Student: The target is the chemotaxis protein CheW from Bacteroidota: MSSQQEALSSSLEELKKEASSPQKEGKQNSGERSQLIVFKLAGEEYALPIDQVKEVVLTPRLAHVPHTPPYILGAANIRGSVIAIMDLEHKFQLSDRIVDVKVQEHYSLVIENEKFKVGVLVKEVPNTLSIEAEDIDDSKEVLQFSSLKEECVRGIAKVGDRMIILLDIIAMLEIDDASNAGI

The starting minibinder is: SNESKKYYLYKAASQKIGHFLIHEPSEETEKAGEELLDYVLEVEENGLEDMDEEKIEKLAQKLDDALEKEQ

Co-folded model of the target and the binder:
Amino acid sequence: MSSQQEALSSSLEELKKEASSPQKEGKQNSGERSQLIVFKLAGEEYALPIDQVKEVVLTPRLAHVPHTPPYILGAANIRGSVIAIMDLEHKFQLSDRIVDVKVQEHYSLVIENEKFKVGVLVKEVPNTLSIEAEDIDDSKEVLQFSSLKEECVRGIAKVGDRMIILLDIIAMLEIDDASNAGI
Amino acid sequence: SNESKKYYLYKAASQKIGHFLIHEPSEETEKAGEELLDYVLEVEENGLEDMDEEKIEKLAQKLDDALEKEQ
């Protein structure tokens, strides 16, 4: 286990403890604030709510599973759980690449709730960001203007010169699940 | 055995694994899913002609049964 992975895991766990506690969340914000994990897909900045991310790991070796959607890179064993690793650049049609052969030099964001547990491939070390909720534009106009399907976009955060697209991976997975039910 | 039947069984099992891999399963479902996954990966390595039709059907049914209990 690399020292970089240990540092990422420790930092994320501290922030998750703060985000998941109403008392700790109140202590962290002087107003309504959102805690985000920020990463890049095809050179553009995207983010997830930190409470959707269980951990960040170096992507382990993948086993390819045939006849799965092409954005499923394969199966990985993370802490004893076998989960899919997804290539969002492919899923959102941000890249024409079919296979990313260097996944072991990349990171996976482990997304988990009661229903889903998946990894999302990110090519660089993600960063955390605390932002005022009022700086997130979740209007219908913004959601309809995104190049992504509106079901996957929670809003757009503008931080200085940065425009960060907030994703709703859980909503995305719910839609995919409904479309693929029954084989 | 028919090559078309083996192909359909293998494809169906693989797609079921894809669905399993994105969900947070119960312990029973996790065990059944991992057993099916292990066999699908074995078939991928060794070739479809060596696949045991009864084994993959049993493993796929075990996963189906576990998933039904969760619903």

Where do they meet?

Tutor: The binder's first helix runs along the target loop holding Val65, Pro66 and His67. Binder Leu21 rests against target Ala75, Val82, Ile83 and Ala84, and binder residues 22 to 24 follow the target stretch from Glu114 to Val118. The second helix reaches target Val82 and Ala63. All structures and outcomes here come from computation, and none is measured in an assay.

Student: The first round is Leu37Ile. Leu37, in the binder's second helix, grazes target Val65, Ala75 and Val82. Does the edit improve binding, or is it a liability?

Tutor: It's predicted to be a severe liability. The binder no longer has a reliable placement on the target. Isoleucine is just as hydrophobic but branches nearer the backbone, so shape may matter here.

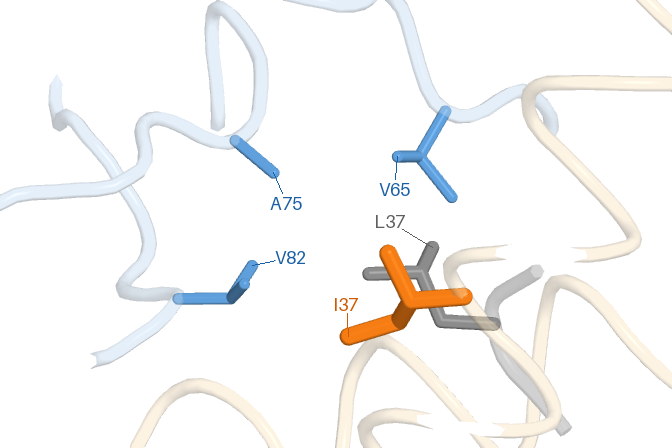
Leu37Ile beside target Val65, Ala75 and Val82, with the old side chain in gray, the new one in orange and target residues in blue. These views use one predicted model apiece and draw its polar contacts as dashes; the description keeps to bonds found in a majority of the models.

Student: Next, Leu37Ala changes that same lightly touching leucine. How does it rank against the starting design?

Tutor: The starting design is predicted to bind far more strongly, and the variant's position is uncertain. Alanine suits a helix, but probably leaves a gap where leucine sat.

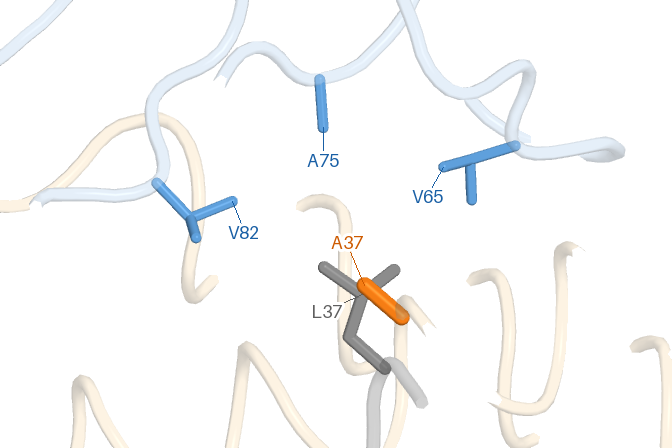
Leu37Ala near target Val65, Ala75 and Val82.

Student: Does Leu37Phe, putting a ring by those same target residues, reduce affinity?

Tutor: Yes, predicted affinity falls sharply, again without a dependable bound structure. Reshaping, shrinking and enlarging this side chain all do badly, which suggests that leucine fits closely, perhaps supporting the binder's own fold as well.

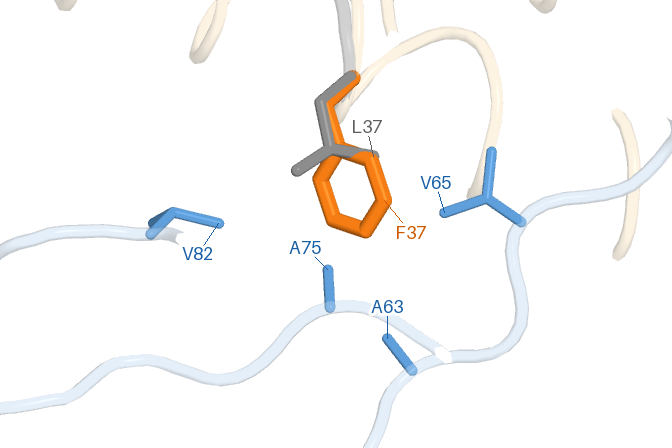
Leu37Phe laid onto the earlier design's pose, with target Ala63, Val65, Ala75 and Val82.

Student: Ala12, in the binder's first helix, has no consistent contact with the target. With Ala12Ser, would the complex be more or less stable?

Tutor: More stable, as modelled, so this becomes the best design so far. Serine adds a hydroxyl but makes no lasting target contact either, and the contacts don't explain the gain.

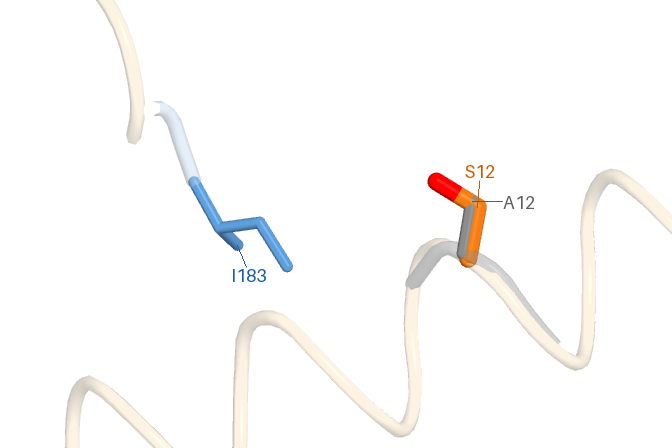
Ala12Ser, shown with target Ile183.

Student: Binder Leu21 lies against target Ala75, Val82, Ile83 and Ala84, and shares a backbone hydrogen bond with Ala84. Would Leu21Tyr make binding worse or better?

Tutor: Much worse, the prediction says, with no clear docking arrangement. Tyrosine's ring and polar hydroxyl are probably hard to accommodate in this nonpolar patch, and crowding could pull the backbone hydrogen bond apart.

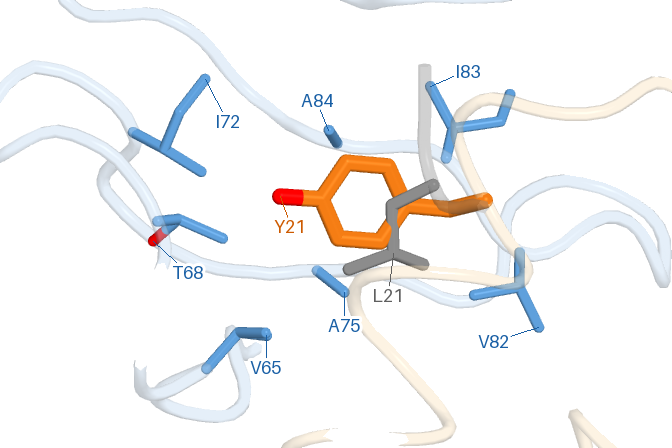
Leu21Tyr among target Val65, Thr68, Ile72, Ala75, Val82, Ile83 and Ala84.

Student: Glu34, in the binder's second helix, leans on target Val82. Is the Glu34Asp variant a stronger binder?

Tutor: No, it's expected to be far weaker, and its placement becomes unreliable. Aspartate keeps the charge but is one carbon shorter, so it may fall short of Val82. It also generally suits helices less well.

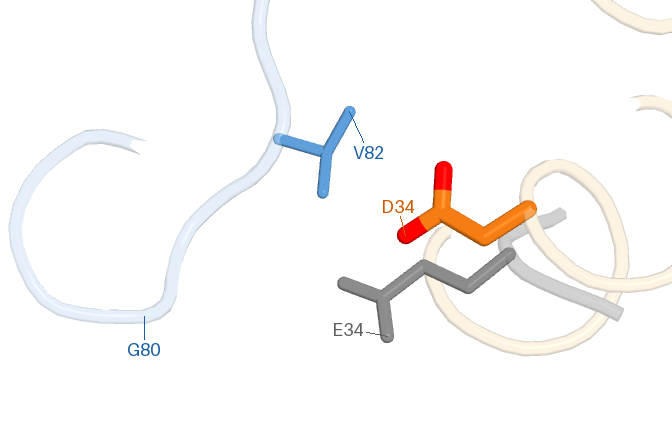
Glu34Asp laid onto the earlier design's pose, with target Gly80 and Val82.

Student: Lys16, in the binder's first helix, makes no regular target contact. Does Lys16Val help binding or hurt it?

Tutor: It hurts predicted binding badly, leaving no convincing complex. The contacts offer no explanation. Valine's branch near the backbone might unsettle the helix, but that is a guess.

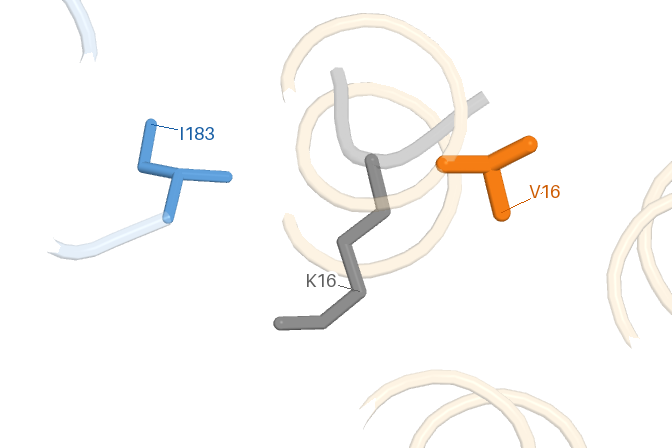
Lys16Val laid onto the earlier design's pose, with target Ile183.

Student: Gly18, further along that helix, only brushes target Thr68. Which binds more strongly, Gly18Leu or the best design so far?

Tutor: The variant appears stronger in the prediction, and it is carried forward. Leu18 nestles against target Thr68, Pro69, Ile72 and Ile183, although binder Glu24 loses its contact with target Lys117. Leucine probably fills a mostly hydrophobic space that glycine left empty, and it may also steady the helix.

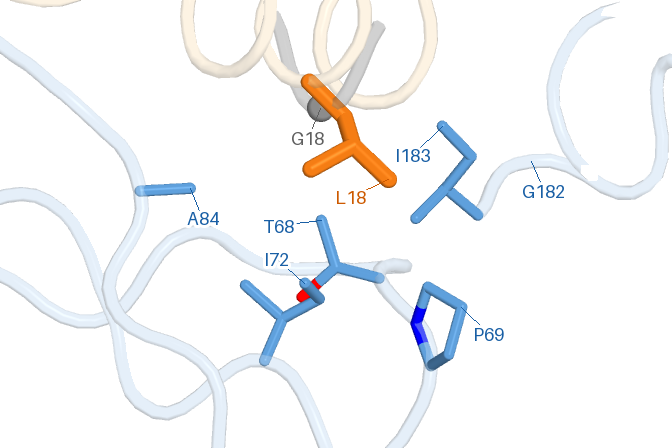
Gly18Leu with target Thr68, Pro69, Ile72, Ala84, Gly182 and Ile183.

Student: In this design, binder Gln15 just skims target His67. Does Gln15Met reduce affinity?

Tutor: Yes, computed affinity decreases, so glutamine stays. Met15 contacts target Ile183 instead of His67. That is the target's last residue and may be too mobile to offer much support, though the contacts alone don't settle the cause.

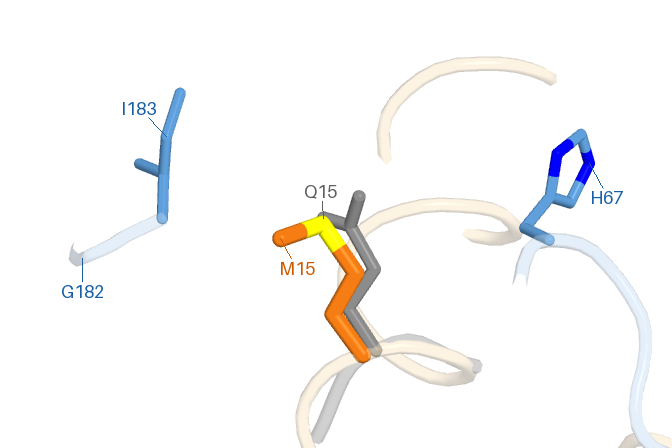
Gln15Met near target His67, Gly182 and Ile183.

Student: Now Leu21Tyr returns, with Leu18 present. Leu21 still sits against target Ala75, Val82, Ile83 and Ala84. Would the complex be more or less stable?

Tutor: Far less stable in the prediction, and once more the binder finds no definite position. The same result in both backgrounds suggests that tyrosine itself fits this patch poorly.

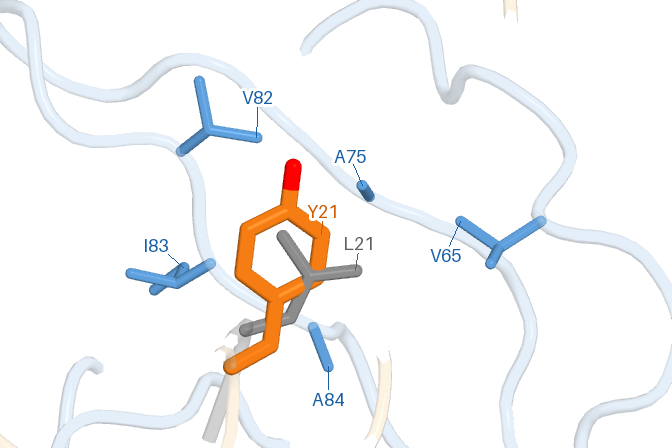
Leu21Tyr with target Val65, Ala75, Val82, Ile83 and Ala84.

Student: Binder Leu18 touches target Thr68, Pro69, Ile72 and Ile183. Would Leu18Ala make the binder worse or better?

Tutor: Worse, as computed, so leucine remains. Ala18 keeps Thr68 and Ile183 but loses Pro69 and Ile72. Since alanine also favors helices, leucine's advantage probably owes much to reaching those two nonpolar residues.

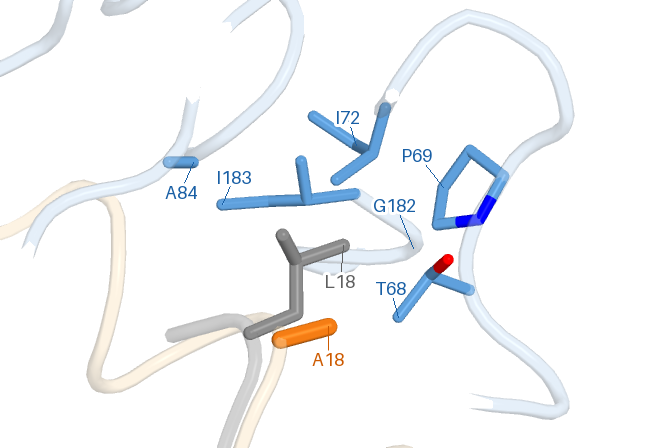
Leu18Ala with target Thr68, Pro69, Ile72, Ala84, Gly182 and Ile183.

Student: Glu24, in the binder's loop, sits near target Glu112 and forms a backbone hydrogen bond with target Lys115. Is Glu24Val a stronger binder?

Tutor: Yes, it's predicted to be stronger, and it becomes the best design so far. Val24 keeps the hydrogen bond and settles against target Lys115 and Phe116. The gain likely comes from removing a negative charge beside another, from the added nonpolar contact, or from both.

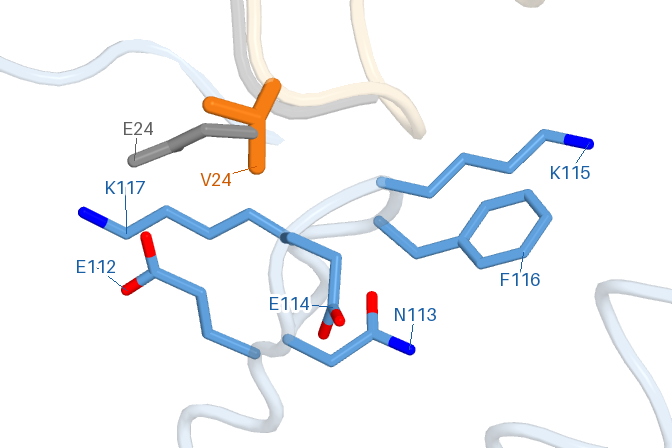
Glu24Val beside target Glu112, Asn113, Glu114, Lys115, Phe116 and Lys117.

Student: Binder Glu34 still rests on target Val82. Is Glu34Lys an improvement or a liability?

Tutor: Neither; it's about neutral in the prediction, and glutamate is kept. Lys34 holds the Val82 contact and adds a hydrogen bond to the backbone of target Gly80. With the charge reversal tolerated and the shorter aspartate faring so poorly, length seems to matter more than charge.

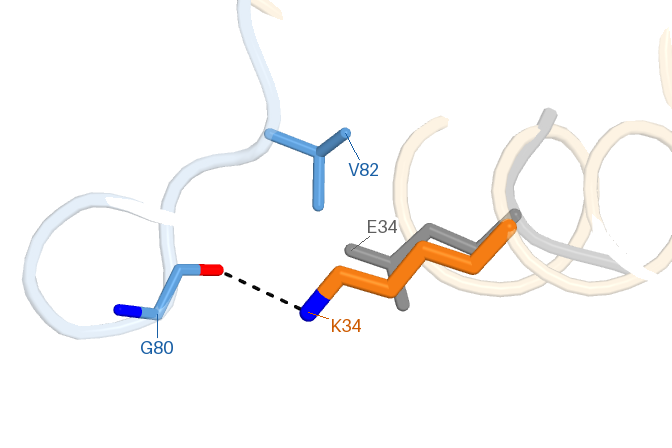
Glu34Lys near target Gly80 and Val82.

Student: Leu41, in the binder's second helix, lies against target Ala63. How does Leu41Glu rank against the best design so far?

Tutor: The design with leucine is expected to bind more strongly, so it stands. Glu41 still touches Ala63, and binder Glu44 gains contact and a hydrogen bond with target His64. Those additions apparently don't make up for placing a charge against a nonpolar surface.

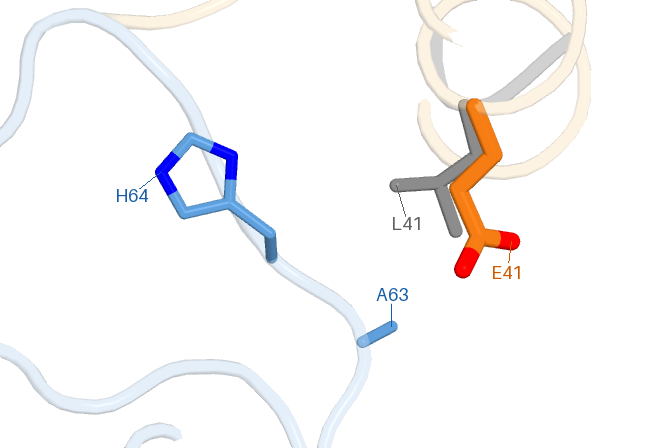
Leu41Glu with target Ala63 and His64.

Student: Tyr7, early in the binder's first helix, rests against target His67. Does Tyr7Met lower affinity?

Tutor: No, modelled affinity seems steady, and the edit isn't carried forward. Met7 only grazes His67, and binder Ser14 loses its contact with target Pro66. The aromatic ring therefore seems dispensable, perhaps because binder Tyr10 and Lys11 also meet His67.

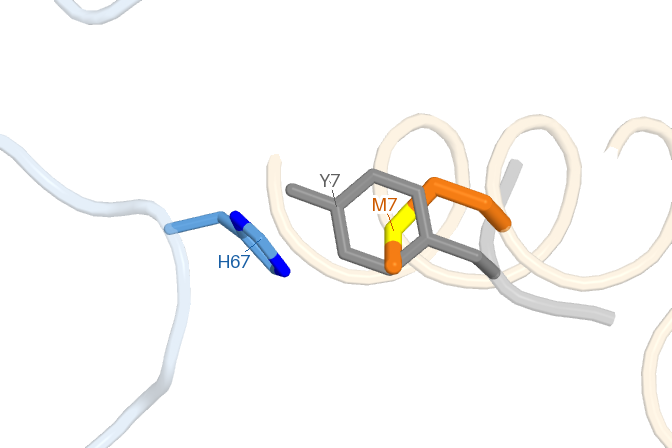
Tyr7Met beside target His67.

Student: Which design comes out best overall?

Tutor: The one carrying Ala12Ser/Gly18Leu/Glu24Val, which is predicted to bind far better than the start, with a confidently modelled interface. Its sequence is: SNESKKYYLYKSASQKILHFLIHVPSEETEKAGEELLDYVLEVEENGLEDMDEEKIEKLAQKLDDALEKEQ

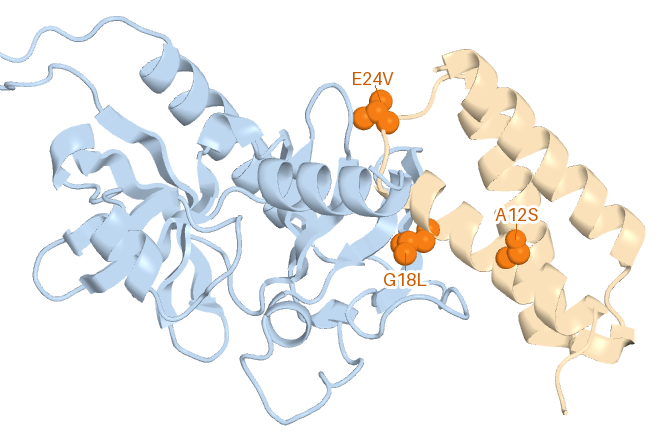
The whole final complex, with the target in pale blue, the binder in pale orange and the side chains that differ from the start as orange spheres.

Student: So what does this target want from a binder?

Tutor: The predictions favor a closely fitted hydrophobic center: binder Leu18 against target Thr68, Pro69 and Ile72, Leu21 on the patch formed by target Ala75 and Val82 to Ala84, and Leu37 nearby. Binder Leu41 adds a nonpolar contact with target Ala63.

In the binder's loop, they favor uncharged valine over glutamate at 24. Backbone hydrogen bonds from binder residues 21, 22 and 24 to target Ala84, Lys117 and Lys115 hold this stretch in place. Position 34 appears to need a long side chain, of either charge, over target Val82. The first helix covers target Pro66 and His67, with tyrosine or methionine serving at 7, and serine is preferred to alanine at 12 for reasons that remain unclear.

The predictions argue against isoleucine, alanine or phenylalanine at 37, tyrosine at 21, a small residue at 18, aspartate at 34, glutamate at 41, methionine at 15 and valine at 16. An extra hydrogen bond is no promise of better predicted binding, and a residue with little or no target contact can still be costly to change.